Interviewer: This site is mostly helical, with an exposed tryptophan and aliphatic side chains lying among charged, mainly acidic residues. How does a binder cover the greasy parts without stranding a charge? The target is a carrier domain-containing protein from Actinomycetes, and the binder is a nanobody, each numbered sequentially along its chain.

The target: MTPAEIAALMREITEVDEIGVDDDFFHAGGKSWDALSLLVILAERSDVKLSLLDVFHTRTPSRLADLIAHRSVTER

The starting nanobody: QVQLVESGGGLVQAEGSLRLSCLVSGDISSNYVLGWYRQAPGKQREFVARIFPGDITGYADSVRGRFTISKDNSKKTLYLQMGSLQPEDTAVYYCRLIARNFYWGQGTQVTVSS

This is the structural model for those sequences.
Amino acid sequence: MTPAEIAALMREITEVDEIGVDDDFFHAGGKSWDALSLLVILAERSDVKLSLLDVFHTRTPSRLADLIAHRSVTER
Amino acid sequence: QVQLVESGGGLVQAEGSLRLSCLVSGDISSNYVLGWYRQAPGKQREFVARIFPGDITGYADSVRGRFTISKDNSKKTLYLQMGSLQPEDTAVYYCRLIARNFYWGQGTQVTVSS
């Protein structure tokens, strides 16, 4: 998944129009429940398992996309 | 193709109760999030309640203790039990599904008179 795709999912989940690929999800208005919703849809769209800690640590669409790409290659 | 159909809205007096239903039809994944949102005239749509896999629930602070979200997996139906209703709860209530894709229902009007 690309940074742009993840940013679009974040905007859809939170209904915040101005979440770009380098914006901190939580600073932009994302809540813990929004992060959990994001994990559900990412699990359905990717082969990679993620946790709330992964979202908390990456915080941005770009860094989360990098983590997903890394785990796809390394299997976890 | 997924469809969401809300029902149970109407006019109710303050301190009254209503139960909303949302029938989910079509093919959906095994993991999904169902929720209720509402939009009052002239306001942005806001989160009300959400139920996650494993029956984990979350509520907006404004409805906590008054509203209860639940589902019946055998009937593919989401419920919102609304108690102690106040005029500020007046809105169109929407069912939402988050799965591989996003889905909204058409909404059902709830009007709470004083």

Designer: It has to match nonpolar surface with nonpolar surface and give any polar group it buries a partner. All structures and effects on binding here are computed, so they may be mistaken. Each candidate is compared with the template, the best design up to that point.

Interviewer: Take the nanobody edits S29N/R96G, in CDR1 and CDR3.

Designer: That candidate ranks far worse. In the template, S29 hydrogen-bonds to target E44, and R96 to the backbone of target E12 and I13. Glycine has no side chain to make such bonds, but the candidate has no reliable pose, and either edit could be responsible.

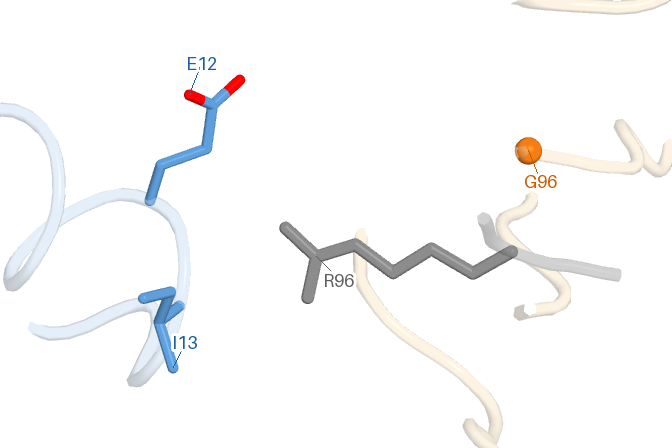
R96G beside target E12 and I13, with the old side chain in gray, the new in orange and target residues in blue. The close-ups each come from a single predicted structure, whose polar contacts are dashed; the text goes by what most predictions agree on, which may be fewer bonds.

Interviewer: What about N31E/R96N, in the same loops?

Designer: Predicted affinity is lower. Binder N31 only grazes target V40 and E44, and a glutamate there might be repelled by E44. Asparagine at 96 may be too short to reach the target backbone. Both are guesses, since the placement is uncertain.

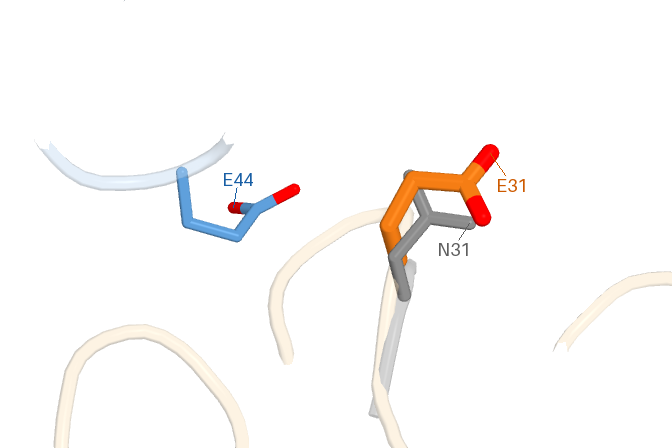
N31E near target E44.

Interviewer: And S29K/R96G?

Designer: It scores far below the template, again without a dependable pose. Lysine might pair with target E44, but it doesn't rescue this candidate. All the candidates so far remove binder R96, which casts suspicion on that loss without isolating it.

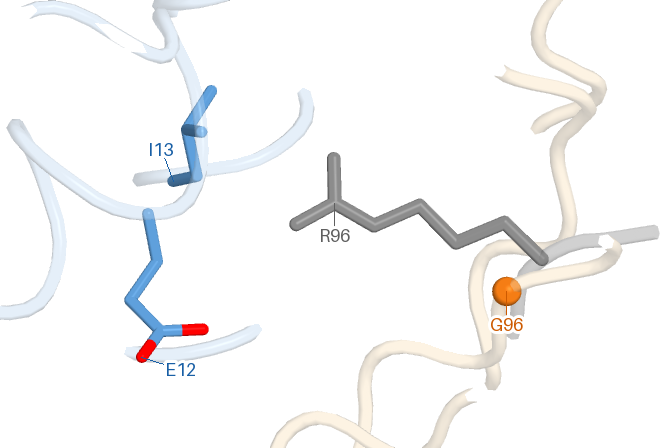
R96G with target E12 and I13.

Interviewer: How does T57R fare, in CDR2?

Designer: It ranks better and becomes the template. Threonine and arginine alike only brush target W33, so local contacts don't explain the gain. Elsewhere, binder N31 now lies against target E44 and hydrogen-bonds to it, while binder R96 loses its bond to target I13 and binder R100 its packing against target R45. Added positive charge may suit this acidic surface.

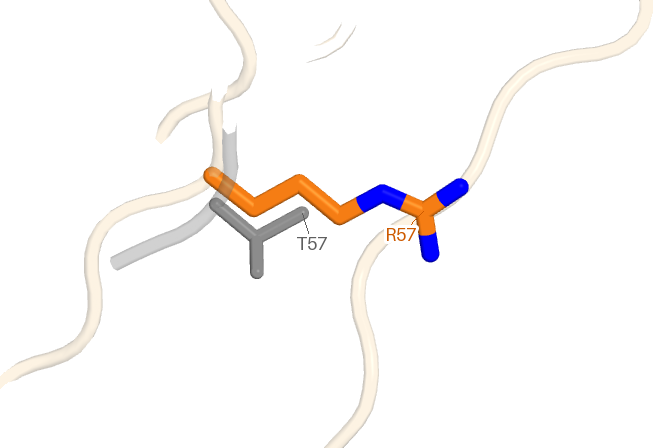
T57R, with no target residue near enough to be drawn.

Interviewer: What does I98R do in CDR3?

Designer: It is expected to reduce affinity sharply. Binder I98 rests against target I41, and no trustworthy pose emerges with arginine. I infer that a long, charged side chain fits this nonpolar spot poorly, whatever the target's overall charge.

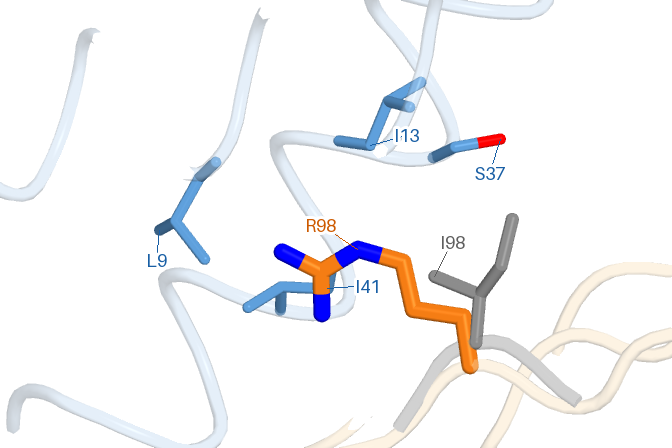
I98R laid onto the template's pose, with target L9, I13, S37 and I41.

Interviewer: And F52W, in CDR2?

Designer: That scores below the template. Binder F52 nestles against target W33, L36 and S37. Tryptophan still meets W33 and L36 and hydrogen-bonds to S37 instead. Farther off, binder S29 regains its bond to target E44, while binder W104 leaves target E15. The larger ring may shift how the nanobody sits.

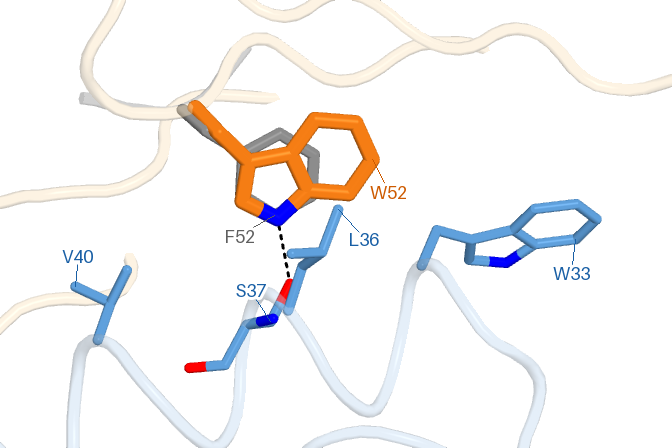
F52W among target W33, L36, S37 and V40.

Interviewer: Suppose CDR3 takes A99G/F102I.

Designer: Predicted affinity is higher, and both edits carry forward. Binder I102 keeps the phenylalanine's contacts with target E12, I13 and I41 but gives up L9. Position 99 hardly meets the target either way. Binder R96 recovers its bond to the target I13 backbone and binder R100 settles against target E44, though binder F47 and R50 lose contacts with target W33. Smaller side chains may let the loop seat better, but I can't divide the credit.

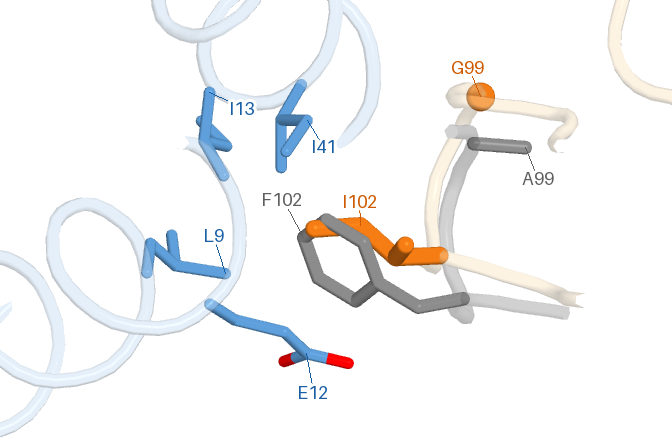
A99G/F102I, with target L9, E12, I13 and I41.

Interviewer: What happens with N101D, in the same loop?

Designer: It ranks about level with the template, which stays as it is. Binder N101 hydrogen-bonds to target R45, and aspartate turns that into a salt bridge. The attraction may only repay the cost of pulling the charges away from water.

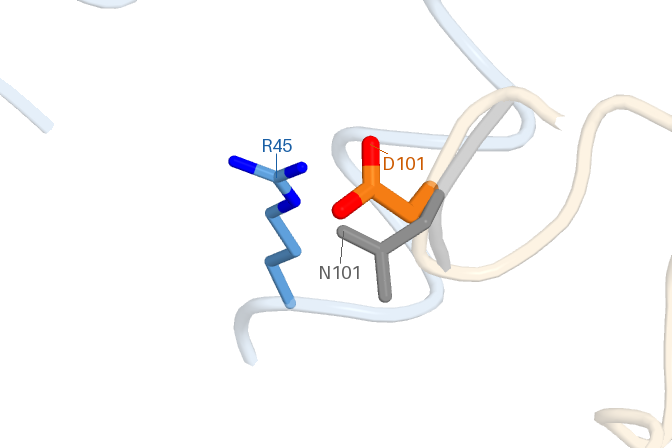
N101D beside target R45.

Interviewer: How about R50K/G58F, in CDR2?

Designer: The pair is expected to enhance affinity, and it joins the template. Binder R50 lies against target W33; lysine keeps that contact while forming a salt bridge to target D34 and a hydrogen bond to target S37. Binder G58 has no lasting contact, whereas phenylalanine covers target W33 and L36. Binder F47 also returns to target W33, and binder R96 and I98 gain packing against target I13 and S37, respectively. Burying the greasy patch while satisfying its polar neighbors plausibly helps, though neither edit appears alone.

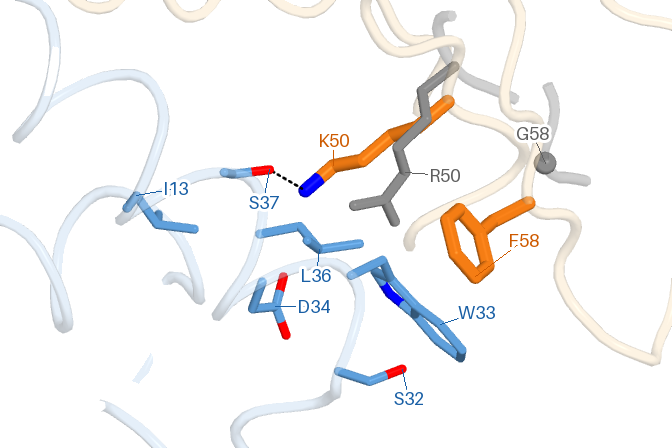
R50K/G58F, with target residues including W33, D34, L36 and S37.

Interviewer: What is the effect of I102N, in CDR3?

Designer: Predicted affinity is much lower. Binder I102 leans on target E12 and I41, but asparagine only skims E12. Binder R96 also lets go of target I13, and binder F52 of target W33. New contacts, including a salt bridge from binder R100 to target E44, don't compensate. Position 102 appears to need a nonpolar side chain that reaches I41.

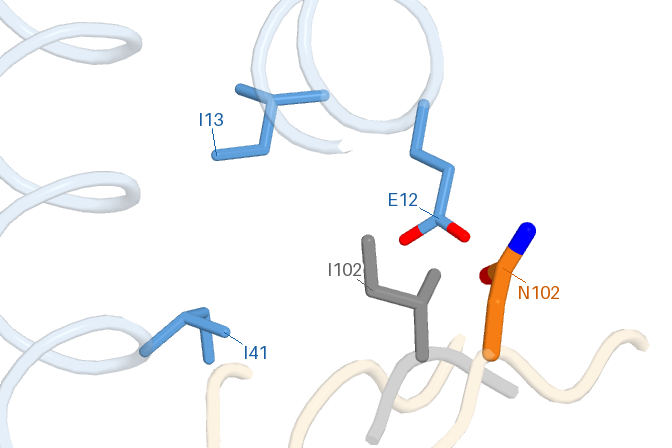
I102N with target E12, I13 and I41.

Interviewer: And F52P/I98P, across CDR2 and CDR3?

Designer: It ranks far worse. The edits remove the ring that meets target W33, L36 and S37, and the isoleucine that meets target S37 and I41. Proline also restricts the backbone and lacks an amide hydrogen, so it could distort either loop. With no credible pose, I can't say which matters more.

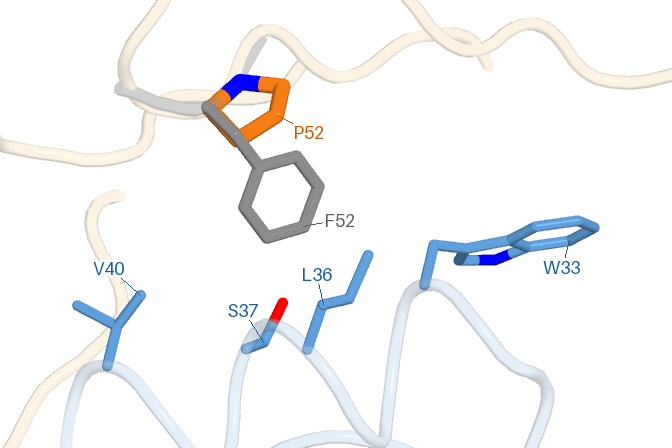
F52P laid onto the template's pose, with target W33, L36, S37 and V40.

Interviewer: Where does F52L/R96F land?

Designer: Far below the template. Leucine at 52 holds on to target L36 but loses W33 and S37. Phenylalanine at 96 makes no sustained contact, so the bonds to the target E12 and I13 backbone vanish. Binder R45, in the framework, picks up a bond to that E12 backbone, apparently a poor substitute. Either edit could account for the drop.

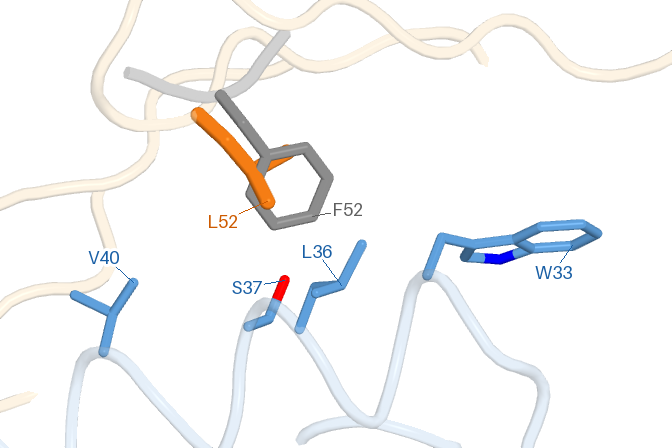
F52L among target W33, L36, S37 and V40.

Interviewer: What about R96W by itself?

Designer: It is expected to hurt badly. Tryptophan still touches target I13, but the hydrogen bonds to the target E12 and I13 backbone are gone, and binder I98 slips off target S37. This isolates position 96. Arginine's reach and its ability to donate bonds to backbone carbonyls seem to be what counts, consistent with the glycine, asparagine and phenylalanine candidates.

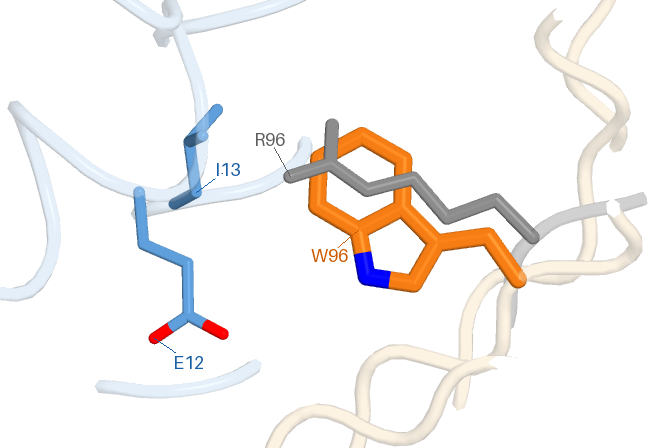
R96W beside target E12 and I13.

Interviewer: Consider R100M/I102V, both in CDR3.

Designer: That ranks worse. Methionine keeps the packing against target E44 and the main-chain bond to target R45. It loses the arginine's bond to the E44 backbone and its packing against R45. The shorter valine at 102 touches target E12 but no longer I41. That echoes I102N, although these two edits can't be separated.

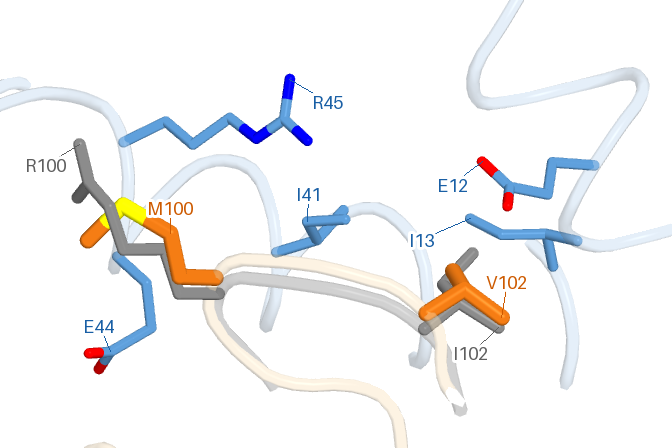
R100M/I102V with target E12, I13, I41, E44 and R45.

Interviewer: How does F52W/G99F compare?

Designer: Its predicted affinity is far lower. Tryptophan keeps contact with target W33, L36 and S37, and phenylalanine at 99 meets target E44, which glycine only skirts. Yet binder S29 trades packing on E44 for a hydrogen bond, binder N31 loses its main-chain bond to E44, and binder F47 leaves target W33. Crowding is plausible. F52W alone scores below an earlier template, so the blame needn't all fall on G99F.

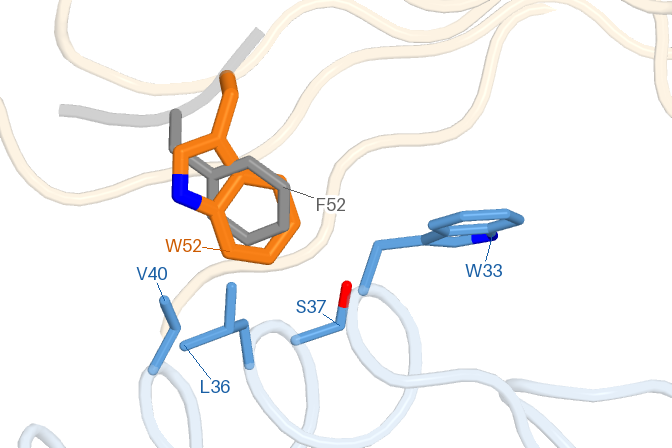
F52W with target W33, L36, S37 and V40.

Interviewer: And V33F/F52M, in CDR1 and CDR2?

Designer: The pair is expected to reduce affinity greatly. Binder V33 touches target V40, and phenylalanine extends that to L36 and S37. Methionine at 52 retains only target L36, and binder K50 loses its salt bridge to target D34. The new ring may intrude on space that F52 fills better, though neither edit is isolated.

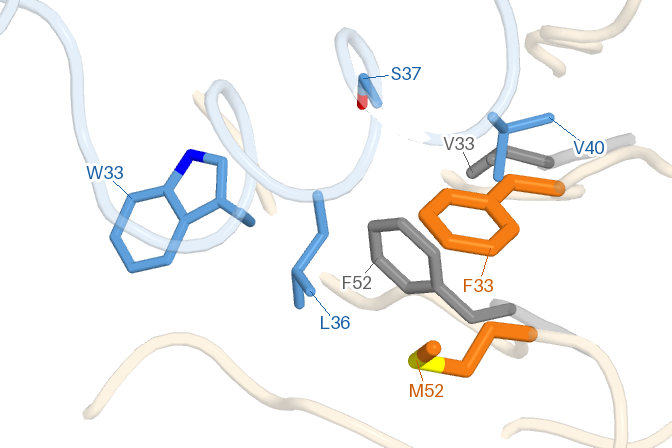
V33F/F52M among target W33, L36, S37 and V40.

Interviewer: Which design comes out best overall?

Designer: The template carrying R50K/T57R/G58F/A99G/F102I. It ranks far better than the start, and its interface is predicted with confidence.

Its sequence: QVQLVESGGGLVQAEGSLRLSCLVSGDISSNYVLGWYRQAPGKQREFVAKIFPGDIRFYADSVRGRFTISKDNSKKTLYLQMGSLQPEDTAVYYCRLIGRNIYWGQGTQVTVSS

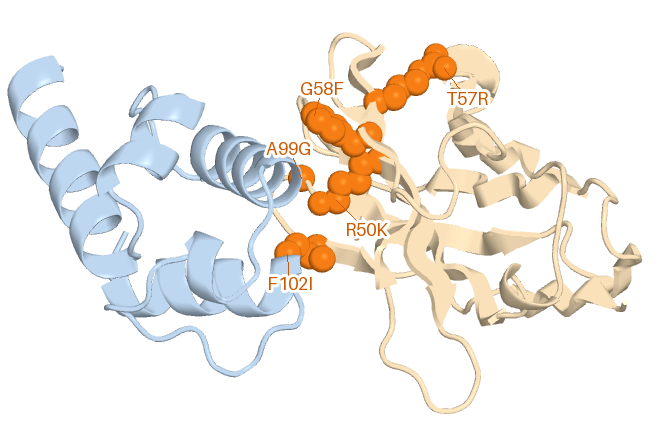
The whole final complex, with the target in pale blue, the binder in pale orange and side chains that differ from the start as orange spheres.

Interviewer: So what does this target want from a binder?

Designer: The predictions favor aromatic cover for target W33 from binder F47, F52 and F58, with the latter two also covering target L36. Beside them, binder K50 pairs with target D34 and S37. They favor nonpolar side chains at binder 98 and 102, isoleucine in the best design, against target I41, and arginine at binder 96 for the target E12 and I13 backbone.

At the edges, binder N31 and R100 bond to target E44, and binder R45 pairs with target E15. Arginine at binder 57 is favored for unclear reasons. A small residue at binder 99 looks preferable, though it only changes alongside other edits.

The predictions argue against replacing binder R96 or F52, and against putting arginine at binder 98 or asparagine at 102. They also give little reason to add a salt bridge or a larger ring for its own sake, especially if existing packing or backbone bonds are lost.